The target was a HigA2-like helix-turn-helix domain-containing protein from unclassified Caudoviricetes.

Target sequence: MTLSFKYAFEAITNDVEEQNSLIFRAELLLKLRDAVKNATPEQIENIGSERYKWMKKGKISDLYAIDLIEAAGHLGFRVLPVLEEIEILE

Starting minibinder sequence: SIIDLVYLIQYVQHLVEQGEFEFEGEIDADEIQKFFQENINDPEKLEELKKELEDWIEEFEEEEQ

Predicted starting complex, target first:
């Protein structure tokens, strides 16, 4: 197996706060993919053209959690948290 | 950035798993992950991979529109 981590971001940083932020932002953006592709002109206006462009291009480094939560709302989705226990493999 | 590259790899892999994106030639989703891991310490090669993925995704999205 080429990756031994559940989330690829675990391979590029050991900082759990950074991992959680990156994983949350990436997973949410991925789940919004179809809604972003099918966004109406009104939804795009509400999201903002620059933020919408970043979401379409996958510029996760420019998108914070609040950006994605707000954009999700404009796309018709409520974002609800789910906690997942971090597994330590020995 | 490497963050954006990791997201793009996930995105392409997701498209392949759903059968929405087909690779032609020698590179596929598993080969992309292997190349990334083999070159994780070579920023120039990772930037080349990022641009290649961006081009492939752009072509895919133009076909869908």

All structures and binding outcomes described here were predicted by computation, and none was measured.

The first mutant carried p.Tyr7Leu and p.Gln10Leu; its predicted classification was affinity-reducing relative to the starting design, which remained the running best. In the binder's first helix, Tyr7 had rested against target Ala26, Leu29, Gly58 and Ile60, while Gln10 had only grazed the target. The mutant could not be placed reliably, but leucine may have been too small to cover the largely nonpolar patch beneath the aromatic ring.

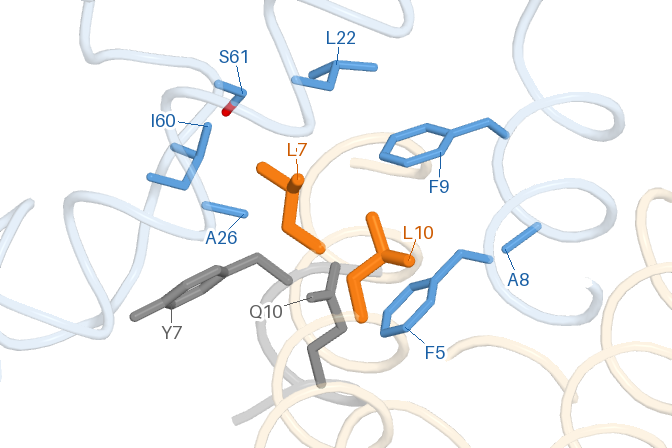
Replacements p.Tyr7Leu and p.Gln10Leu, with old side chains in gray, new ones in orange and target residues, including Phe9, Ala26 and Ile60, in blue. Dashes in these pictures mark polar contacts in a single prediction; the text counts only contacts that most of the models share.

Under p.Ile2Ala and p.Phe36Glu, the predicted affinity of the binder moved downward. Binder Ile2, in the first helix, and Phe36, in the second, had both brushed target Ile12. No dependable binding arrangement emerged, although shortening one side chain and charging the other plausibly removed hydrophobic cover from that residue.

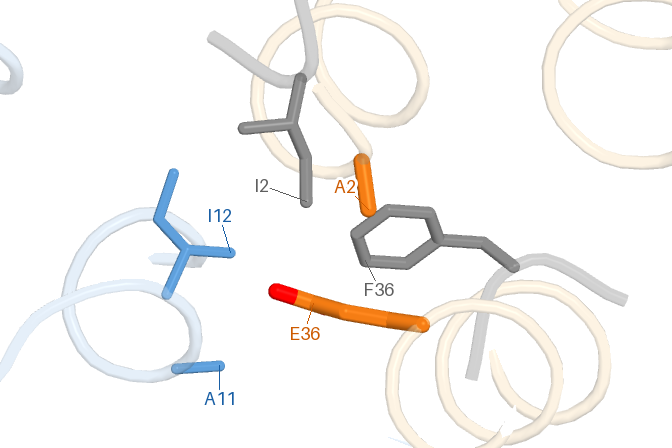
Replacements p.Phe36Glu and p.Ile2Ala, laid onto the earlier design's pose, beside target Ala11 and Ile12.

The model suggested that p.Asp4Leu, p.His14Phe and p.Gln37Trp left affinity for the target far lower than before. Binder Asp4 had lain against target Lys59 and formed hydrogen bonds to the backbone of Ile60 and Ser61 and to the Ser61 side chain. Binder His14 had met target Leu30, and binder Gln37 had skimmed target Leu3. The new contacts were uncertain, but a leucine side chain cannot accept hydrogen bonds, making position 4 a likely contributor.

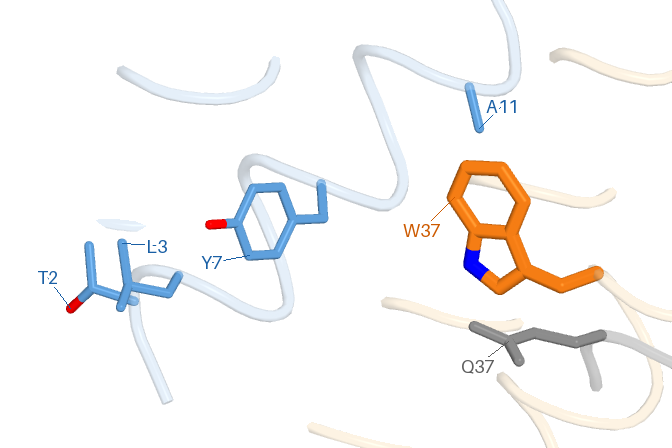
Replacement p.Gln37Trp with target Thr2, Leu3, Tyr7 and Ala11.

The mutant combining p.Tyr7Leu, p.Gln33Lys and p.Lys34Glu was classified by prediction as affinity-reducing. Its position on the target was unresolved. Because binder Gln33 and Lys34, in the second helix, had made no consistent target contact, suspicion again fell on the lost ring of binder Tyr7, though that replacement was not isolated.

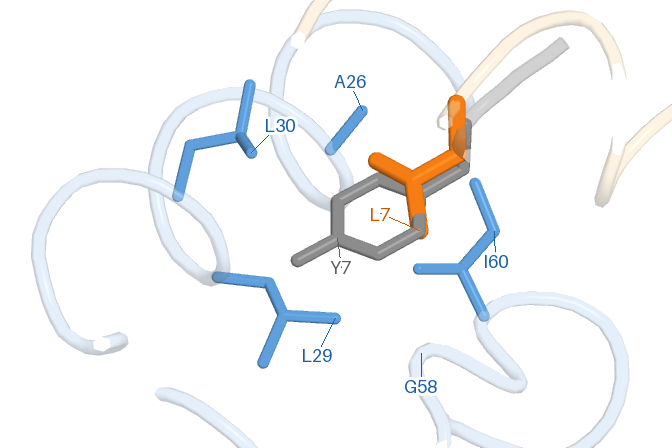
Replacement p.Tyr7Leu among target Ala26, Leu29, Leu30, Gly58 and Ile60.

With p.Asp4Ala and p.Tyr7Met, computed affinity moved sharply downward. Both original binder residues had engaged target Ile60, one through hydrogen bonding and the other through packing. Alanine lacks the carboxylate and flexible methionine lacks the flat ring, so two adjacent anchors were probably weakened together; no trustworthy complex was available to confirm this.

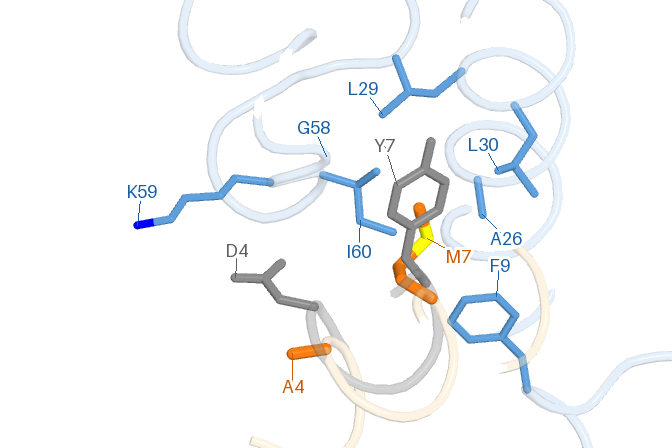
Replacements p.Tyr7Met and p.Asp4Ala near target Ala26, Leu29, Lys59 and Ile60.

Modelling indicated that p.Leu8Glu and p.Phe60Asp left affinity lower than that of the running best. Binder Leu8 had made glancing contact with target Lys57, as had binder Phe60, in the third helix, with target Arg33. Acids might seem suited to these basic neighbours, yet the mutant found no well-defined placement, and the faint original contacts did not explain the loss.

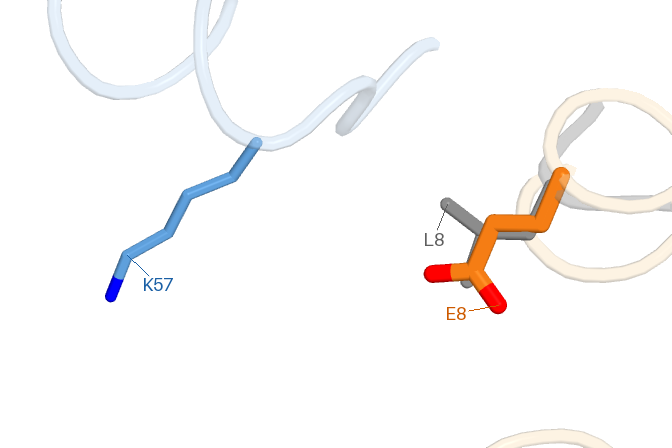
Replacement p.Leu8Glu beside target Lys57.

The next mutant bore p.Ile3Phe, p.Asp4Glu and p.Leu15Trp; its computed classification was affinity-reducing. Binder Ile3 had nestled against target Leu22 and Ile60, whereas binder Leu15 had scarcely reached target Arg33. The new geometry could not be established. Glutamate preserved the charge of binder Asp4, but its extra length may have misaligned the hydrogen bonds, and the two bulky rings may also have fitted poorly.

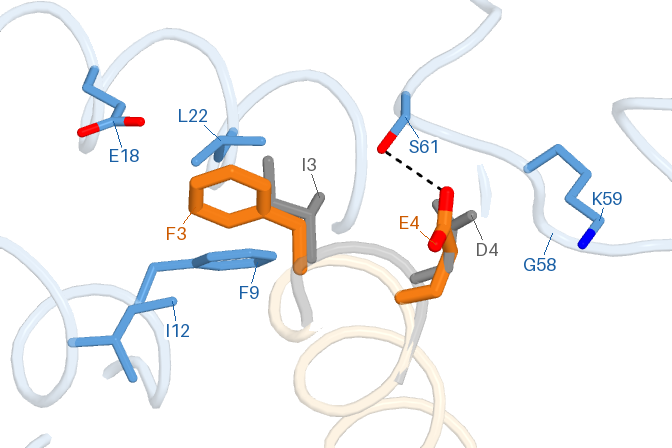
Replacements p.Ile3Phe and p.Asp4Glu with target residues including Leu22, Lys59 and Ser61.

Under p.Leu15Pro and p.Phe60Trp, modelled affinity declined. Both binder positions had lain at the fringe of the interface, just touching target Arg33, and their new contacts could not be assigned. Proline lacks the backbone amide hydrogen that a helix needs and may have distorted the first helix, although the larger tryptophan could also have contributed.

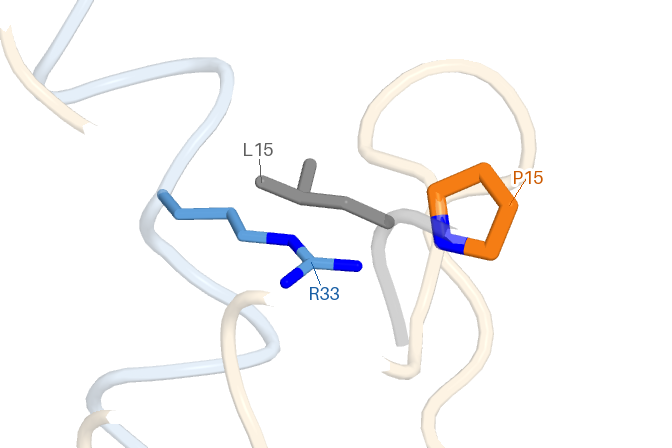
Replacement p.Leu15Pro beside target Arg33.

The model suggested that p.Asp4His, p.Val6Gln and p.Tyr7Leu left affinity much lower than before. Binder Val6 had occupied a hydrophobic patch formed by target Ala8, Phe9 and Ile12, an unpromising setting for a longer, polar glutamine. No reliable complex was obtained, perhaps because this patch was disturbed along with the hydrogen bonds of binder Asp4 and the packing of binder Tyr7.

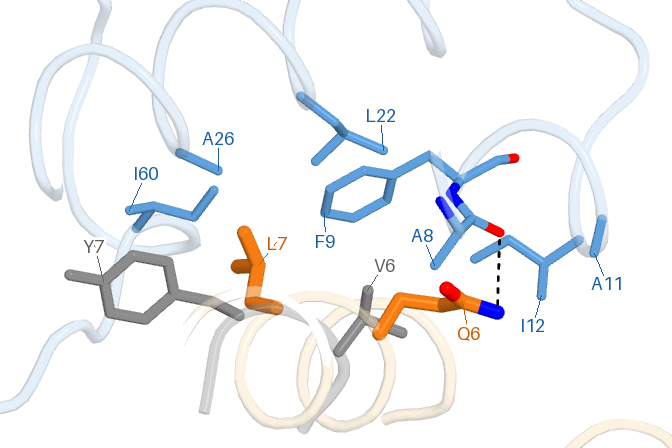
Replacements p.Tyr7Leu and p.Val6Gln near target Ala8, Phe9, Ile12, Ala26 and Ile60.

The mutant with p.Val6Ala and p.Gln37Lys was predicted to be affinity-enhancing and became the running best. Binder Ala6 kept contact with target Ala8 and Phe9 but relinquished Ile12, while binder Lys37 settled against target Phe5, whereas glutamine had only skimmed target Leu3. Elsewhere, binder Tyr7, Ile9 and Gln10 gained packing against target Leu30, Ala8 and Tyr7, respectively. The smaller residue at position 6 may have let the first helix sit closer, though the two replacements were not tested separately.

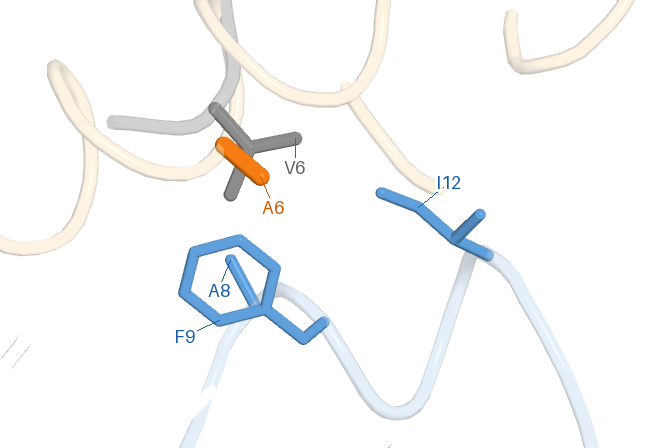
Replacement p.Val6Ala facing target Ala8, Phe9 and Ile12.

When p.Ile3Glu and p.Leu8Lys were added, predicted affinity moved upward, and both were carried forward. Binder Glu3 retained the packing against target Leu22 and Ile60, presumably through its methylene groups, but no longer touched Ser61. Binder Lys8 formed a hydrogen bond to the backbone of target Lys57, where leucine had no lasting contact in the preceding design. Binder Asp30 gained hydrogen bonds to target Ser4, and binder Phe60 packed against target Arg33. These gains apparently outweighed losses that included a salt bridge between binder Glu20 and target Arg33.

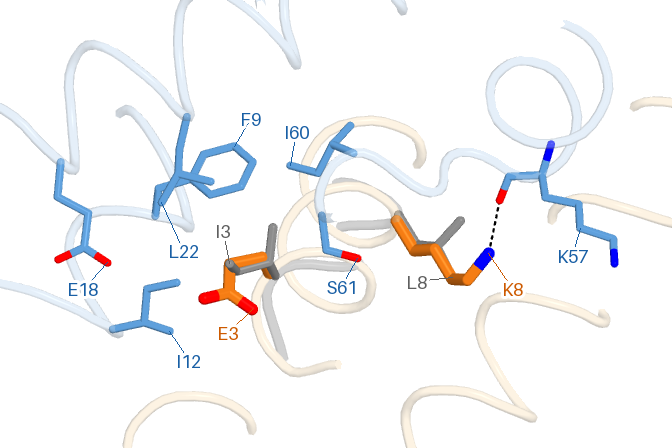
Replacements p.Ile3Glu and p.Leu8Lys with target residues including Glu18, Leu22, Lys57 and Ile60.

According to the model, p.Ile2Val and p.Ala6Trp left affinity far below that of the running best. Binder Val2 still met target Ile12, while binder Trp6 reached beyond target Ala8 and Phe9 to Phe5, Ile12, Leu22 and Ala26. However, the binder shifted, and despite some new contacts, its Glu3, Ile9 and Gln10 lost their packing against target Ile60, Ala8 and Tyr7, respectively. The indole probably acted as a wedge, enlarging its own footprint at the expense of the overall fit.

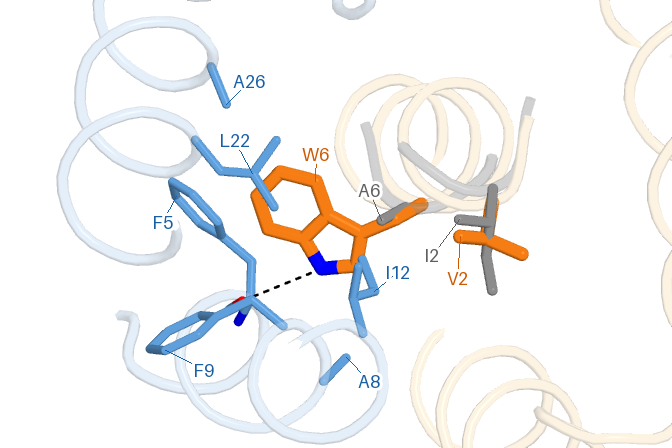
Replacements p.Ala6Trp and p.Ile2Val among target Phe5, Ala8, Phe9, Ile12, Leu22 and Ala26.

Another mutant introduced p.Gln13Lys, p.Gln33Met and p.Lys34Glu; its predicted classification was affinity-enhancing, and it became the running best. Binder Lys13 replaced marginal contacts with a hydrogen bond to the backbone of target Lys6. Binder Met33 surrendered the glutamine's hydrogen bonds to the backbone of target Ser4 and Phe5, but extended its packing from target Leu3 and Phe5 to Tyr7 and Ala8 as well. Binder Glu34, Phe36 and Lys37 gained contact with target Leu3, Ala8 and Ala11, respectively, while binder Asp30 lost its bonds to target Ser4. Broader nonpolar packing by the second helix seemed to compensate for the lost polar contacts.

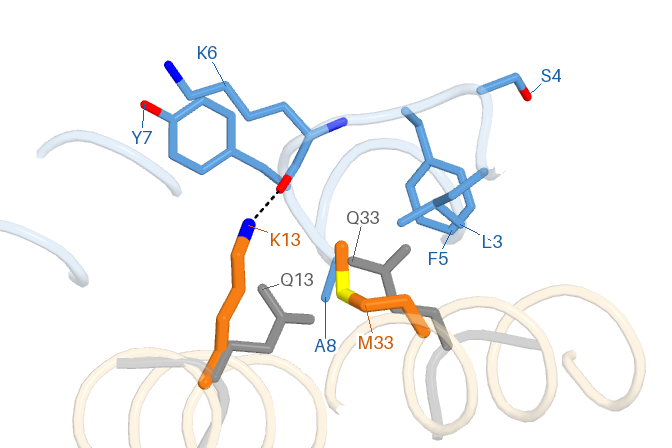
Replacements p.Gln33Met and p.Gln13Lys alongside the target segment from Leu3 to Ala8.

Under p.Phe23Leu and p.Glu64Ala, computed affinity did not move appreciably, and neither replacement was kept. Binder position 23, in a loop, had no persistent target contact with either side chain. Binder Glu64, in the third helix, had formed salt bridges with target Arg33 and Lys37, whereas alanine merely grazed Lys37. Relief of repulsion from target Asp34, together with a restored salt bridge between binder Glu20 and target Arg33, may have offset that loss.

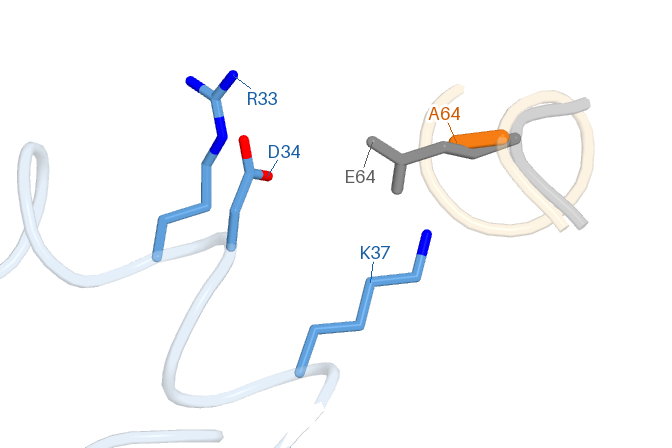
Replacement p.Glu64Ala near target Arg33, Asp34 and Lys37.

The model suggested that p.Glu3Ile, p.Ala6Ile and p.Asp30Glu left affinity far lower than before. Binder Ile3 touched target Leu22 and Ile60 as glutamate had, binder Ile6 added contact with target Ile12, and binder Glu30 lost the aspartate's contact with target Leu3. Binder Ile9 also parted from target Ala8, and binder Gln10 lost both its packing against target Tyr7 and its hydrogen bond to the target Ala8 backbone. The resemblance to the Trp6 mutant implied, without proving, that bulk at position 6 held neighbouring residues away from the target.

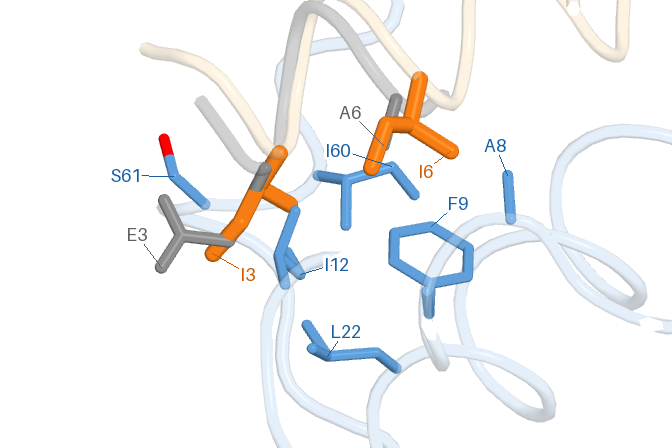
Replacements p.Glu3Ile and p.Ala6Ile with target Ala8, Phe9, Ile12, Leu22, Ile60 and Ser61.

The mutant carrying p.Tyr11Leu and p.Glu31Lys was classified by prediction as strongly affinity-reducing. In the first helix, binder Leu11 preserved the tyrosine's packing against target Leu30 and Arg33 but could not reproduce its hydrogen bond to Arg33. Binder position 31 made no stable target contact before or after, yet binder Asp30 and Met33 lost contact with target Leu3, and binder Lys37 with target Ala11. The missing tyrosine, an indirect effect of the charge reversal, or both could have been responsible.

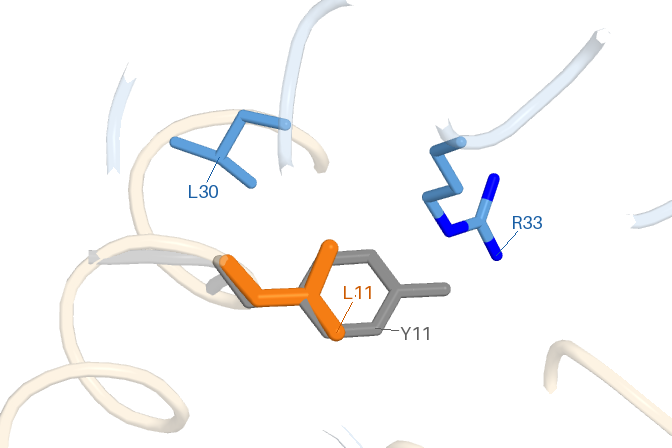
Replacement p.Tyr11Leu beside target Leu30 and Arg33.

The best design overall therefore carried p.Ile3Glu, p.Val6Ala, p.Leu8Lys, p.Gln13Lys, p.Gln33Met, p.Lys34Glu and p.Gln37Lys. It was predicted to bind far better than the starting design, and its interface was modelled with confidence.

Final minibinder sequence: SIEDLAYKIQYVKHLVEQGEFEFEGEIDADEIMEFFKENINDPEKLEELKKELEDWIEEFEEEEQ

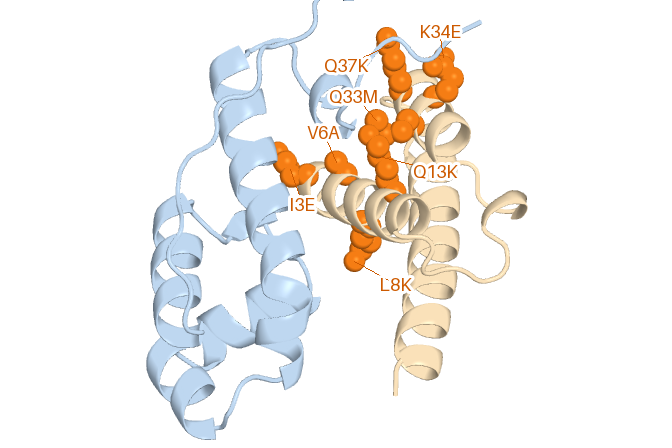
The whole final complex, with the target in pale blue, the binder in pale orange and side chains that differ from the start as orange spheres.

Taken together, the predictions favored an interface carried by the binder's first helix, although every mutant combined replacements and the individual preferences therefore remained inferences. They favored a short hydrogen-bond acceptor, aspartate, at binder position 4 for target Ile60 and Ser61, an aromatic tyrosine at position 7 for the patch around target Ala26, Leu29 and Ile60, and another tyrosine at position 11 to pack against and hydrogen-bond with target Arg33. At position 6, a small alanine facing target Ala8 and Phe9 appeared to let binder Ile9 and Gln10 reach the surface.

Around this core, the predictions favored covering the target's amino-terminal region with the second helix, using nonpolar Met33 and Phe36 and the long side chains of Glu34 and Lys37, while binder Lys13 donated a hydrogen bond to the target backbone. Charged residues were accommodated at binder positions 3 and 8, although the Lys8 hydrogen bond was absent from the final complex, and the salt bridges of binder Glu64 appeared dispensable. The binder changes to avoid, as predicted, were replacing Asp4, exchanging either tyrosine for a nonaromatic residue, placing a bulky or polar side chain at position 6 and, more tentatively, introducing proline into the first helix or acids at positions 8, 36 and 60.